The binder covers a face of ZapA, a cell division protein from an unclassified Bacteroidota bacterium, where helices and a neighboring strand form a hydrophobic patch edged with charged residues. Every structure and outcome here is a computed prediction, and none comes from an assay.

Target sequence: MDKYLINITIAGRNYRLKVDNDEEEHVRAAANAINEKIEMFSGNYAFKDKQDLLAMTAISFVSEHMKLKSETEDNAIISVEKLNEIDEILSI

The starting binder has three helices and 80 residues: SSEVEEISEELKEVLEQLEEMIEELREKGFPKSYVAELKIIVALEIDAVEENPDDAEVLEFLLAIARQLEEAMIEMLANS

The predicted pose of the binder on its target:
């Protein structure tokens, strides 16, 4: 087992994650993908703090997962309602 | 403050579960890009908890996100 620390940057902040040799490239690619999503969110939303970025990143992930499940309309409706609740908390 | 303690304790338990579930997804050969993204999101959650240890509104928000991630990962594991 050969785990080691790497640094990634999310929305201008540095984070340390413990990874092994098989994970490193995927974690760096995921960080880039997350930063791209954040850039898209910034074009449509005014982010004020880290909590907003976290919420939108997590909501985006959950929405993508529900979309990939696709044919489950009831689950998609429930997820949208929960995401709207999170978004409302963020705005306050 | 007992509200903050309850939320914080529940949140720590859920985050621990998320870390374990991420390792389960990895062991089952779930797509490495999804596993990597989940690891980053959970790390962001943990950092936000550490920065806001006494803010009940922030902790409730973080708990809501953690519960949504938990539900998604339970479904991923059930379908594997």
């Amino acid at each position: 087992m050969d785990k080691y620390l790497i640094n990634i940057t999310i929305a201008g902040r540095n984070y340390r994650l413990k990874v092994d040799n098989d994970e490193e490239e995927h974690v760096r690619a995921a960080a880039n993908a997350i930063n791209e999503k954040i850039e898209m969110f910034s074009g449509n939303y005014a982010f004020k703090d880290k909590q907003d970025l976290l919420a939108m990143t997590a909501i985006s992930f959950v929405s993508e997962h529900m979309k990939l499940k696709s044919e489950t309309e009831d689950n998609a409706i429930i997820s949208v309602e929960k995401l709207n609740e999170i978004d409302e908390i963020l705005s306050i | 403050s007992s509200e903050v303690e309850e939320i914080s304790e529940e949140l720590k338990e859920v985050l621990e579960q998320l870390e374990e579930m991420i390792e389960e997804l990895r062991e089952k050969g779930f797509p490495k890009s999804y596993v990597a993204e989940l690891k980053i999101i959970v790390a962001l959650e943990i950092d936000a908890v550490e920065e806001n240890p006494d803010d009940a509104e922030v902790l409730e928000f973080l708990l809501a996100i953690a519960r949504q991630l938990e539900e998604a990962m339970i479904e991923m594991l059930a379908n594997s």

All swaps are in the binder. Each variant is built on, and compared with, the current lead, the best design so far.

Problem: Binder Arg26 forms salt bridges with target Asp20 and Glu23. Binder Glu37 pairs with target Lys37 and rests against Ile34 and Phe61. Should we expect R26D with E37K to boost binding?

Solution: No, a decline is predicted, and no reliable pose emerges. Both swaps put like charges where opposite charges met, so either could be responsible.

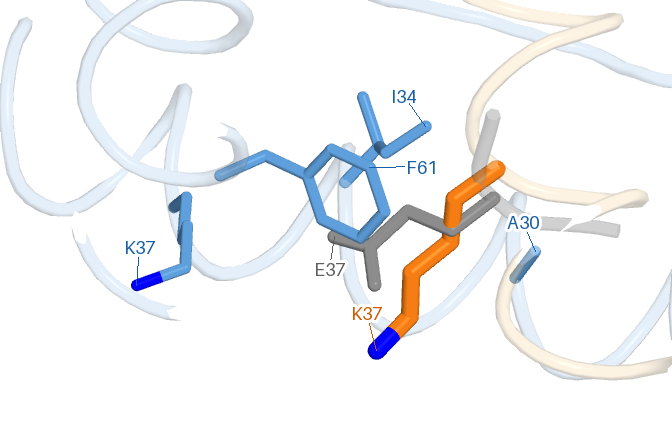
E37K near target Ile34, Lys37 and Phe61, with the old side chain gray, the new one orange and target residues blue. Only one of the repeated predictions is pictured each time, with dashes for its possible hydrogen bonds; some don't hold up in repeat predictions, and the text doesn't count them.

Problem: Binder Ile40 nestles among target Ile8, Ile10, Val27, Ala30, Ala31 and Ile34, while binder Phe61 lies against target Gln51 and Ala55. If we introduce I40T and F61L, does binding go down?

Solution: Yes, predicted binding drops sharply, and the binder cannot be placed with confidence. Polar threonine probably suits that greasy pocket poorly, though the smaller residue at 61 may also contribute.

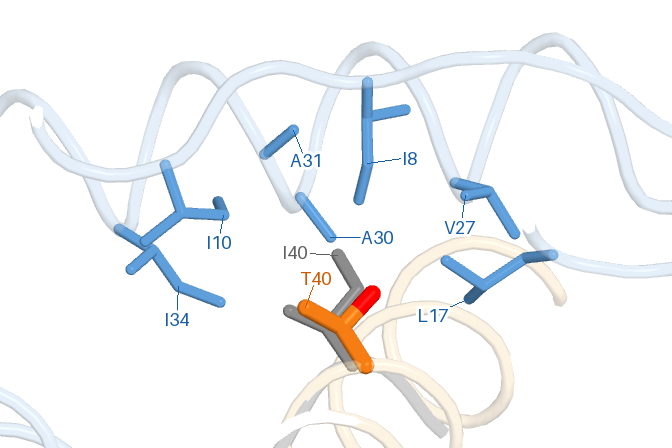
I40T, laid onto the earlier pose, among target Ile8, Ile10, Val27 and Ile34.

Problem: Binder Leu44, in the second helix, contacts target Ile10, Tyr15 and Leu54. Is L44M likely to strengthen binding?

Solution: Yes, the prediction improves, and this variant becomes the current lead. Methionine gives up target Ile10, keeps Tyr15 and Leu54, and reaches Leu53 and Thr57. Its longer, flexible chain seems to fit this hollow better.

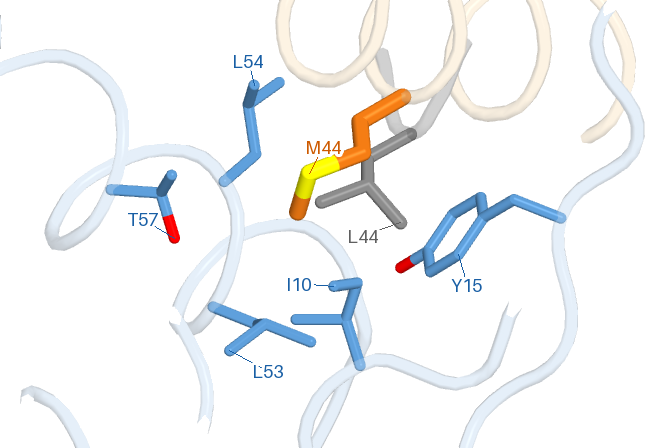
L44M with target Ile10, Tyr15, Leu53, Leu54 and Thr57.

Problem: Binder Glu37 touches target Ile34 and Phe61 and pairs with Lys37, with Glu64 nearby. How does predicted affinity change with E37K alone?

Solution: Predicted affinity falls. The lysine still meets target Ile34 and Phe61, but the salt bridge is gone. A positive charge beside target Lys37 is probably unwelcome.

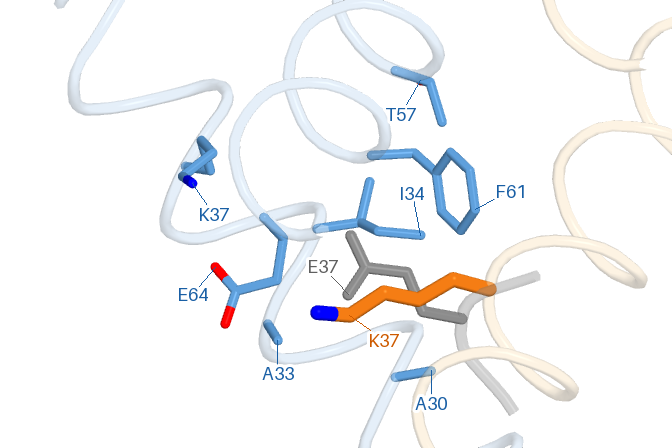
E37K with target Ile34, Lys37, Phe61 and Glu64.

Problem: Binder Ile41 sits against target Thr57, Ala58 and Phe61. Briefly, what does I41H do to binding?

Solution: It impairs predicted binding. Histidine touches target Leu54 and hydrogen-bonds to Thr57, but leaves Ala58 and Phe61. The polar bond apparently cannot repay the lost hydrophobic packing.

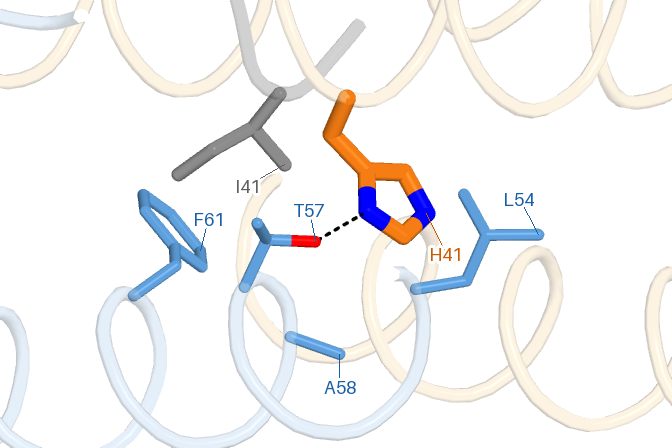
I41H with target Leu54, Thr57, Ala58 and Phe61.

Problem: Binder Ile65, in the third helix, contacts target Leu54 and Ala55. Is the I65A variant a stronger or weaker binder than the current lead?

Solution: Weaker, by prediction. Alanine makes no lasting contact with the target, and the pose shifts. A methyl group may be too small to brace this helix.

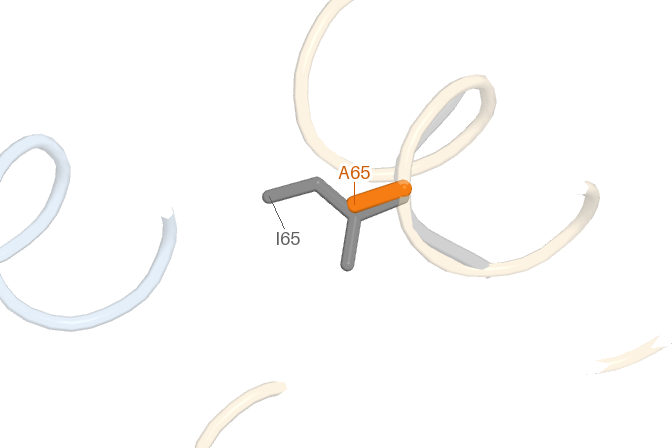
I65A, with the old binder laid onto the new pose and no target residue close enough to draw.

Problem: Binder Glu37 meets target Ile34, Lys37 and Phe61, whereas binder Ala72 has no consistent target contact. Should we expect E37D with A72G to boost binding?

Solution: No, a steep decline is predicted, with no trustworthy pose. Aspartate keeps the charge but shortens the reach, and both it and glycine tend to destabilize helices. Their effects cannot be separated here.

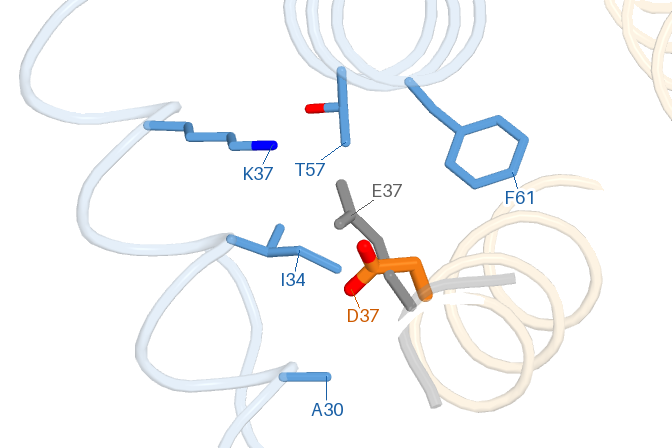
E37D near target Ile34, Lys37 and Phe61.

Problem: Binder Ala43 touches target Leu17, and binder Ile65 touches target Leu54 and Ala55. If we introduce A43M and I65V, does binding go down?

Solution: Yes, it drops in the prediction. Met43 spreads over target Ile8, Tyr15 and Leu17, while Val65 only grazes Leu54 and Ala58. Crowding at 43 or thinner packing at 65 could explain the loss.

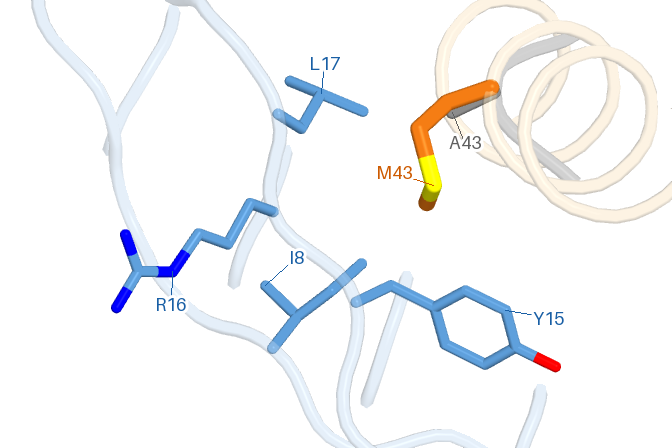
A43M with target Ile8, Tyr15, Arg16 and Leu17.

Problem: Binder Ile65 still rests on target Leu54 and Ala55. Is I65V alone likely to strengthen binding?

Solution: No, it is predicted to be about neutral, and the current lead stays. Valine only brushes target Leu54 and Ala58, yet seems to supply enough bulk where alanine does not. This points to A43M as the likely liability in the previous pair.

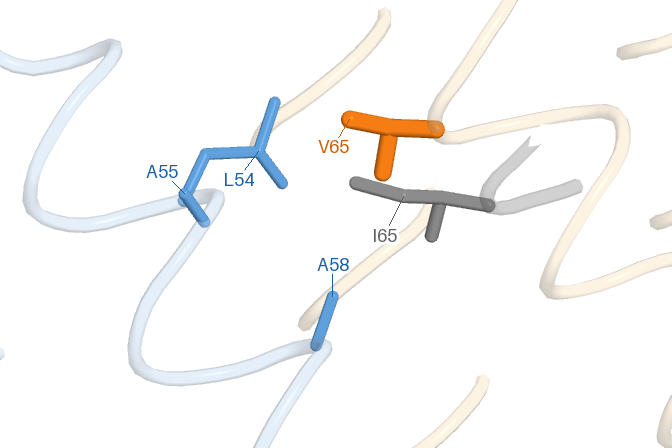
I65V with target Leu54, Ala55 and Ala58.

Problem: Binder Glu51 forms a salt bridge with target Lys50, and binder Glu75 just reaches target Lys69. How does predicted affinity change with E51L and E75Q?

Solution: Predicted affinity falls. Leu51 merely skims target Arg13 and Lys50, and Gln75 skims Met66. Removing two acids near target lysines, with little packing in return, may be the cost.

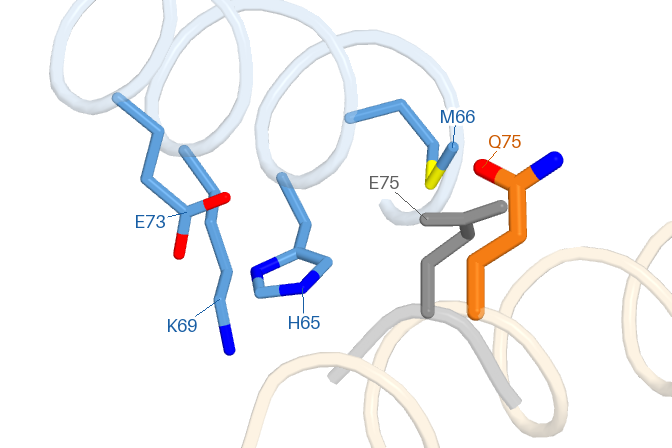
E75Q near target His65, Met66, Lys69 and Glu73.

Problem: Binder Lys39 pairs with target Glu23 and hydrogen-bonds to the backbone of Lys18, though it lies near the like charge of Lys3. Briefly, what does K39I do to binding?

Solution: It impairs binding in the model. Isoleucine contacts target Leu17 instead, losing the polar bonds and the packing against Glu23. A short, branched side chain may fit poorly where a long one lay.

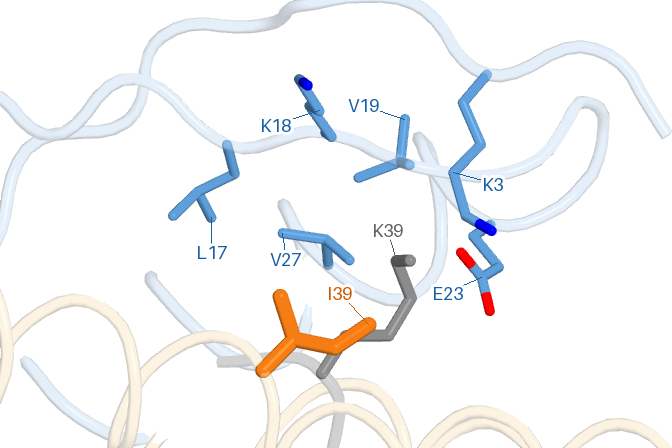
K39I with target Lys3, Leu17, Lys18 and Glu23.

Problem: Binder Ala48 makes no stable target contact, and binder Gln68 only grazes target Ile78. Is the variant with A48L and Q68L stronger or weaker than the current lead?

Solution: It is predicted to be stronger and becomes the current lead. Leu48 settles against target Lys50, Gln51 and Leu54, and Leu68 against Val62 and Ile86. Both plausibly bury spare hydrophobic surface, but neither is tested alone.

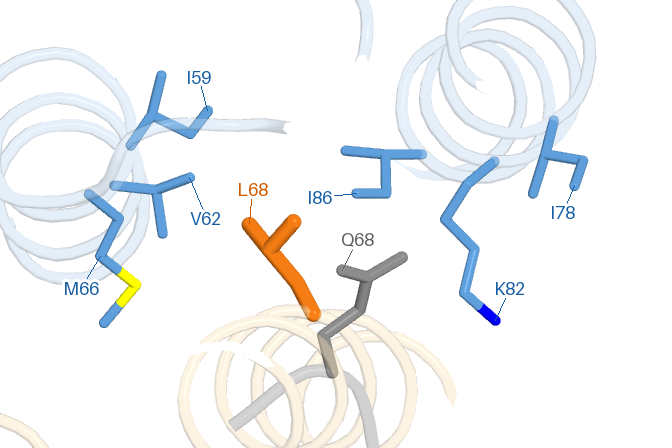
Q68L near target Val62, Ile78 and Ile86.

Problem: Binder Glu75 lightly touches target Lys67 and Lys69. Should we expect E75D to boost binding?

Solution: No, the prediction is a decline. Aspartate gains a hydrogen bond to target His65 and a salt bridge with Lys69, so its contacts do not explain the result.

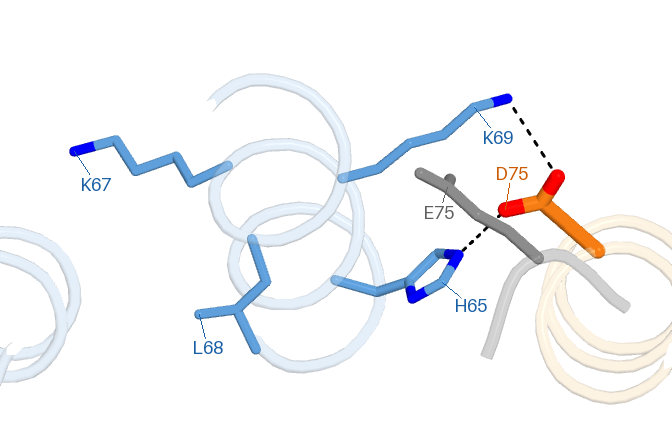
E75D with target His65, Lys67, Leu68 and Lys69.

Problem: Binder Lys39 bonds to target Glu23 and the Lys18 backbone, and binder Glu71 pairs with target Lys82. If we introduce K39M and E71S, does binding go down?

Solution: No, predicted binding holds about steady, and the current lead stays. Met39 lies against target Glu23 and Val27, while Ser71 hardly reaches Lys82. Unlike isoleucine, unbranched methionine may mimic the long stem of lysine.

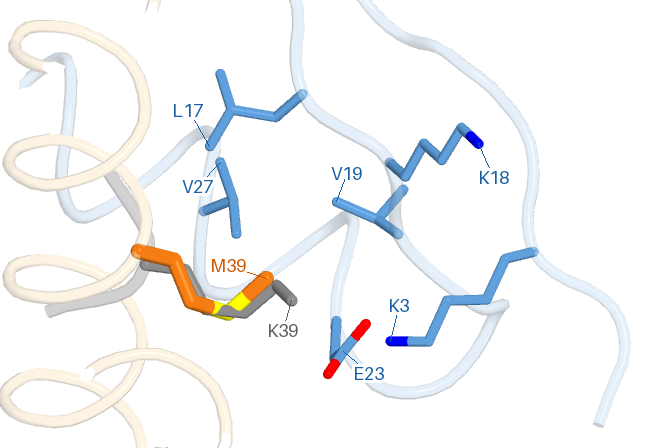
K39M with target Lys18, Glu23 and Val27.

Problem: Binder Glu37 now contacts target Ile34, Lys37, Phe61 and His65, and binder Lys39 still bonds to target Glu23 and Lys18. Is E37T with K39M likely to strengthen binding?

Solution: No, the pair is predicted to be roughly neutral and is not kept. Thr37 retains only target Phe61, and Met39 again meets Glu23 and Val27. Both salt bridges appear dispensable here, suggesting that E37K suffers more from its added positive charge than from the lost pairing.

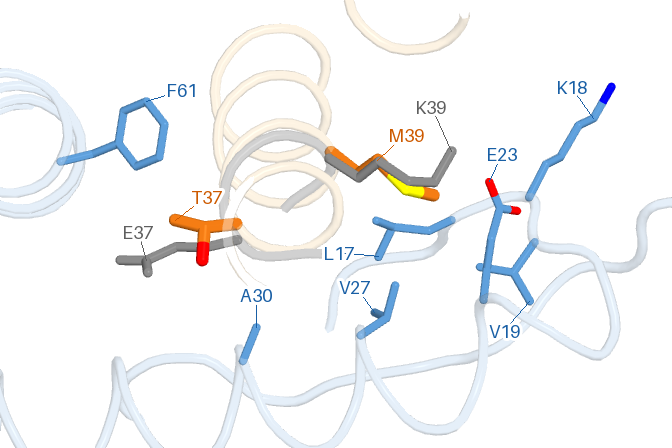
K39M and E37T near target Glu23, Val27 and Phe61.

Problem: Binder Lys32 leans on target His26, and binder Ala72 now touches target Met66. How does predicted affinity change with K32R and A72V?

Solution: Predicted affinity falls. Arg32 keeps target His26 and adds a salt bridge with Asp22, while Val72 meets Val62 and His65. Binder Ile65 loses target Leu54, so the bulkier valine may nudge the third helix, though neither swap is isolated.

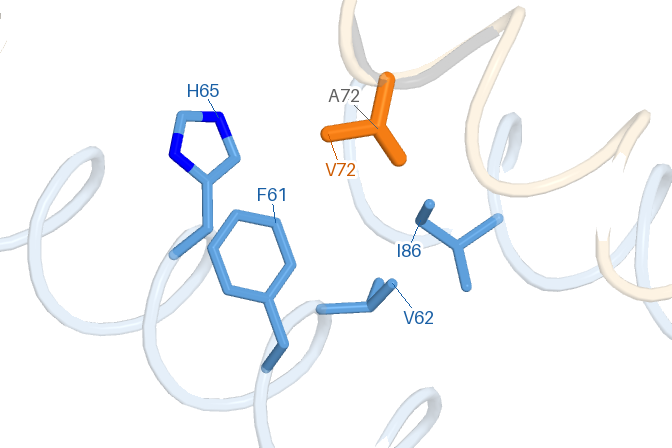
A72V near target Phe61, Val62, His65 and Ile86, with the old binder laid onto the new pose.

Problem: Binder Ser33 just brushes target Ala30, and binder Glu71 pairs with target Lys82. Briefly, what do S33I and E71S do to binding?

Solution: They improve predicted binding, giving a new current lead. Ile33 packs against target Ala30, and Ser71 hydrogen-bonds to Lys82. The added hydrophobic cover is a plausible cause, but the credit belongs to the pair.

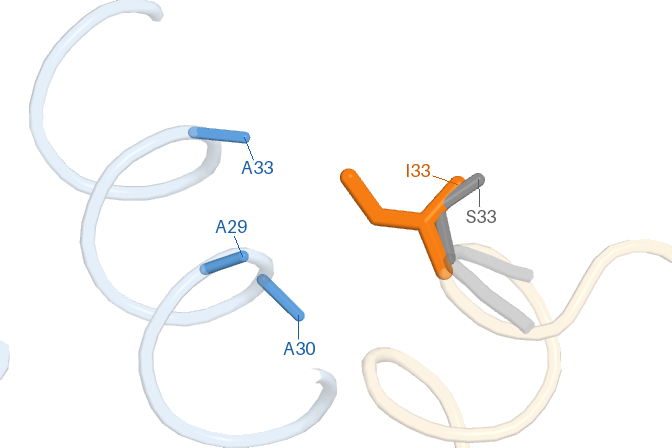
S33I with target Ala29, Ala30 and Ala33.

This last variant is the best overall, carrying S33I, L44M, A48L, Q68L and E71S. Its interface is modelled with confidence, and it is predicted to bind far better than the starting design.

Final sequence: SSEVEEISEELKEVLEQLEEMIEELREKGFPKIYVAELKIIVAMEIDLVEENPDDAEVLEFLLAIARLLESAMIEMLANS

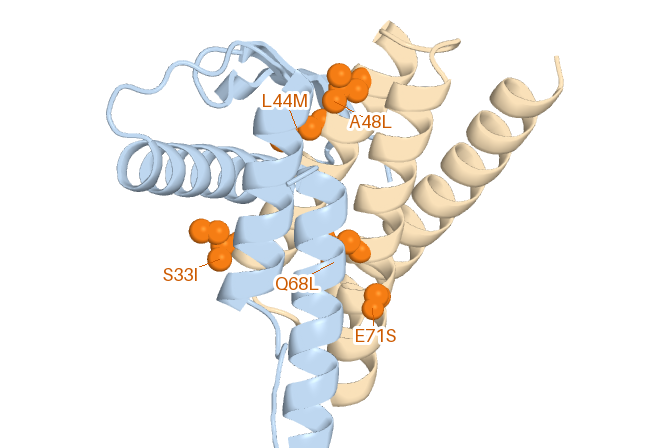
The final complex, with the target pale blue, the binder pale orange and the changed side chains as orange spheres.

The predictions favor a hydrophobic stripe along the binder's second helix: Ile40 in the pocket around target Ile8, Val27 and Ile34, Ile41 against target Ala58 and Phe61, and flexible Met44 between target Tyr15 and Thr57. Binder position 43 appears best left small, and 65 needs about the bulk of valine or isoleucine. Leucines at 48 and 68 are favored together, as are Ile33 and Ser71.

At the rim, the favored binders keep Arg26 facing target Asp20 and Glu23, and Glu51 facing target Lys50, although these are changed only in paired swaps. Binder position 39 seems to want a long, unbranched side chain, and 37 tolerates glutamate or, alongside Met39, threonine. The predictions argue against polar residues in the hydrophobic stripe, lysine at 37, isoleucine at 39, alanine at 65 and aspartate at 75. An extra hydrogen bond or salt bridge does not by itself promise better predicted binding.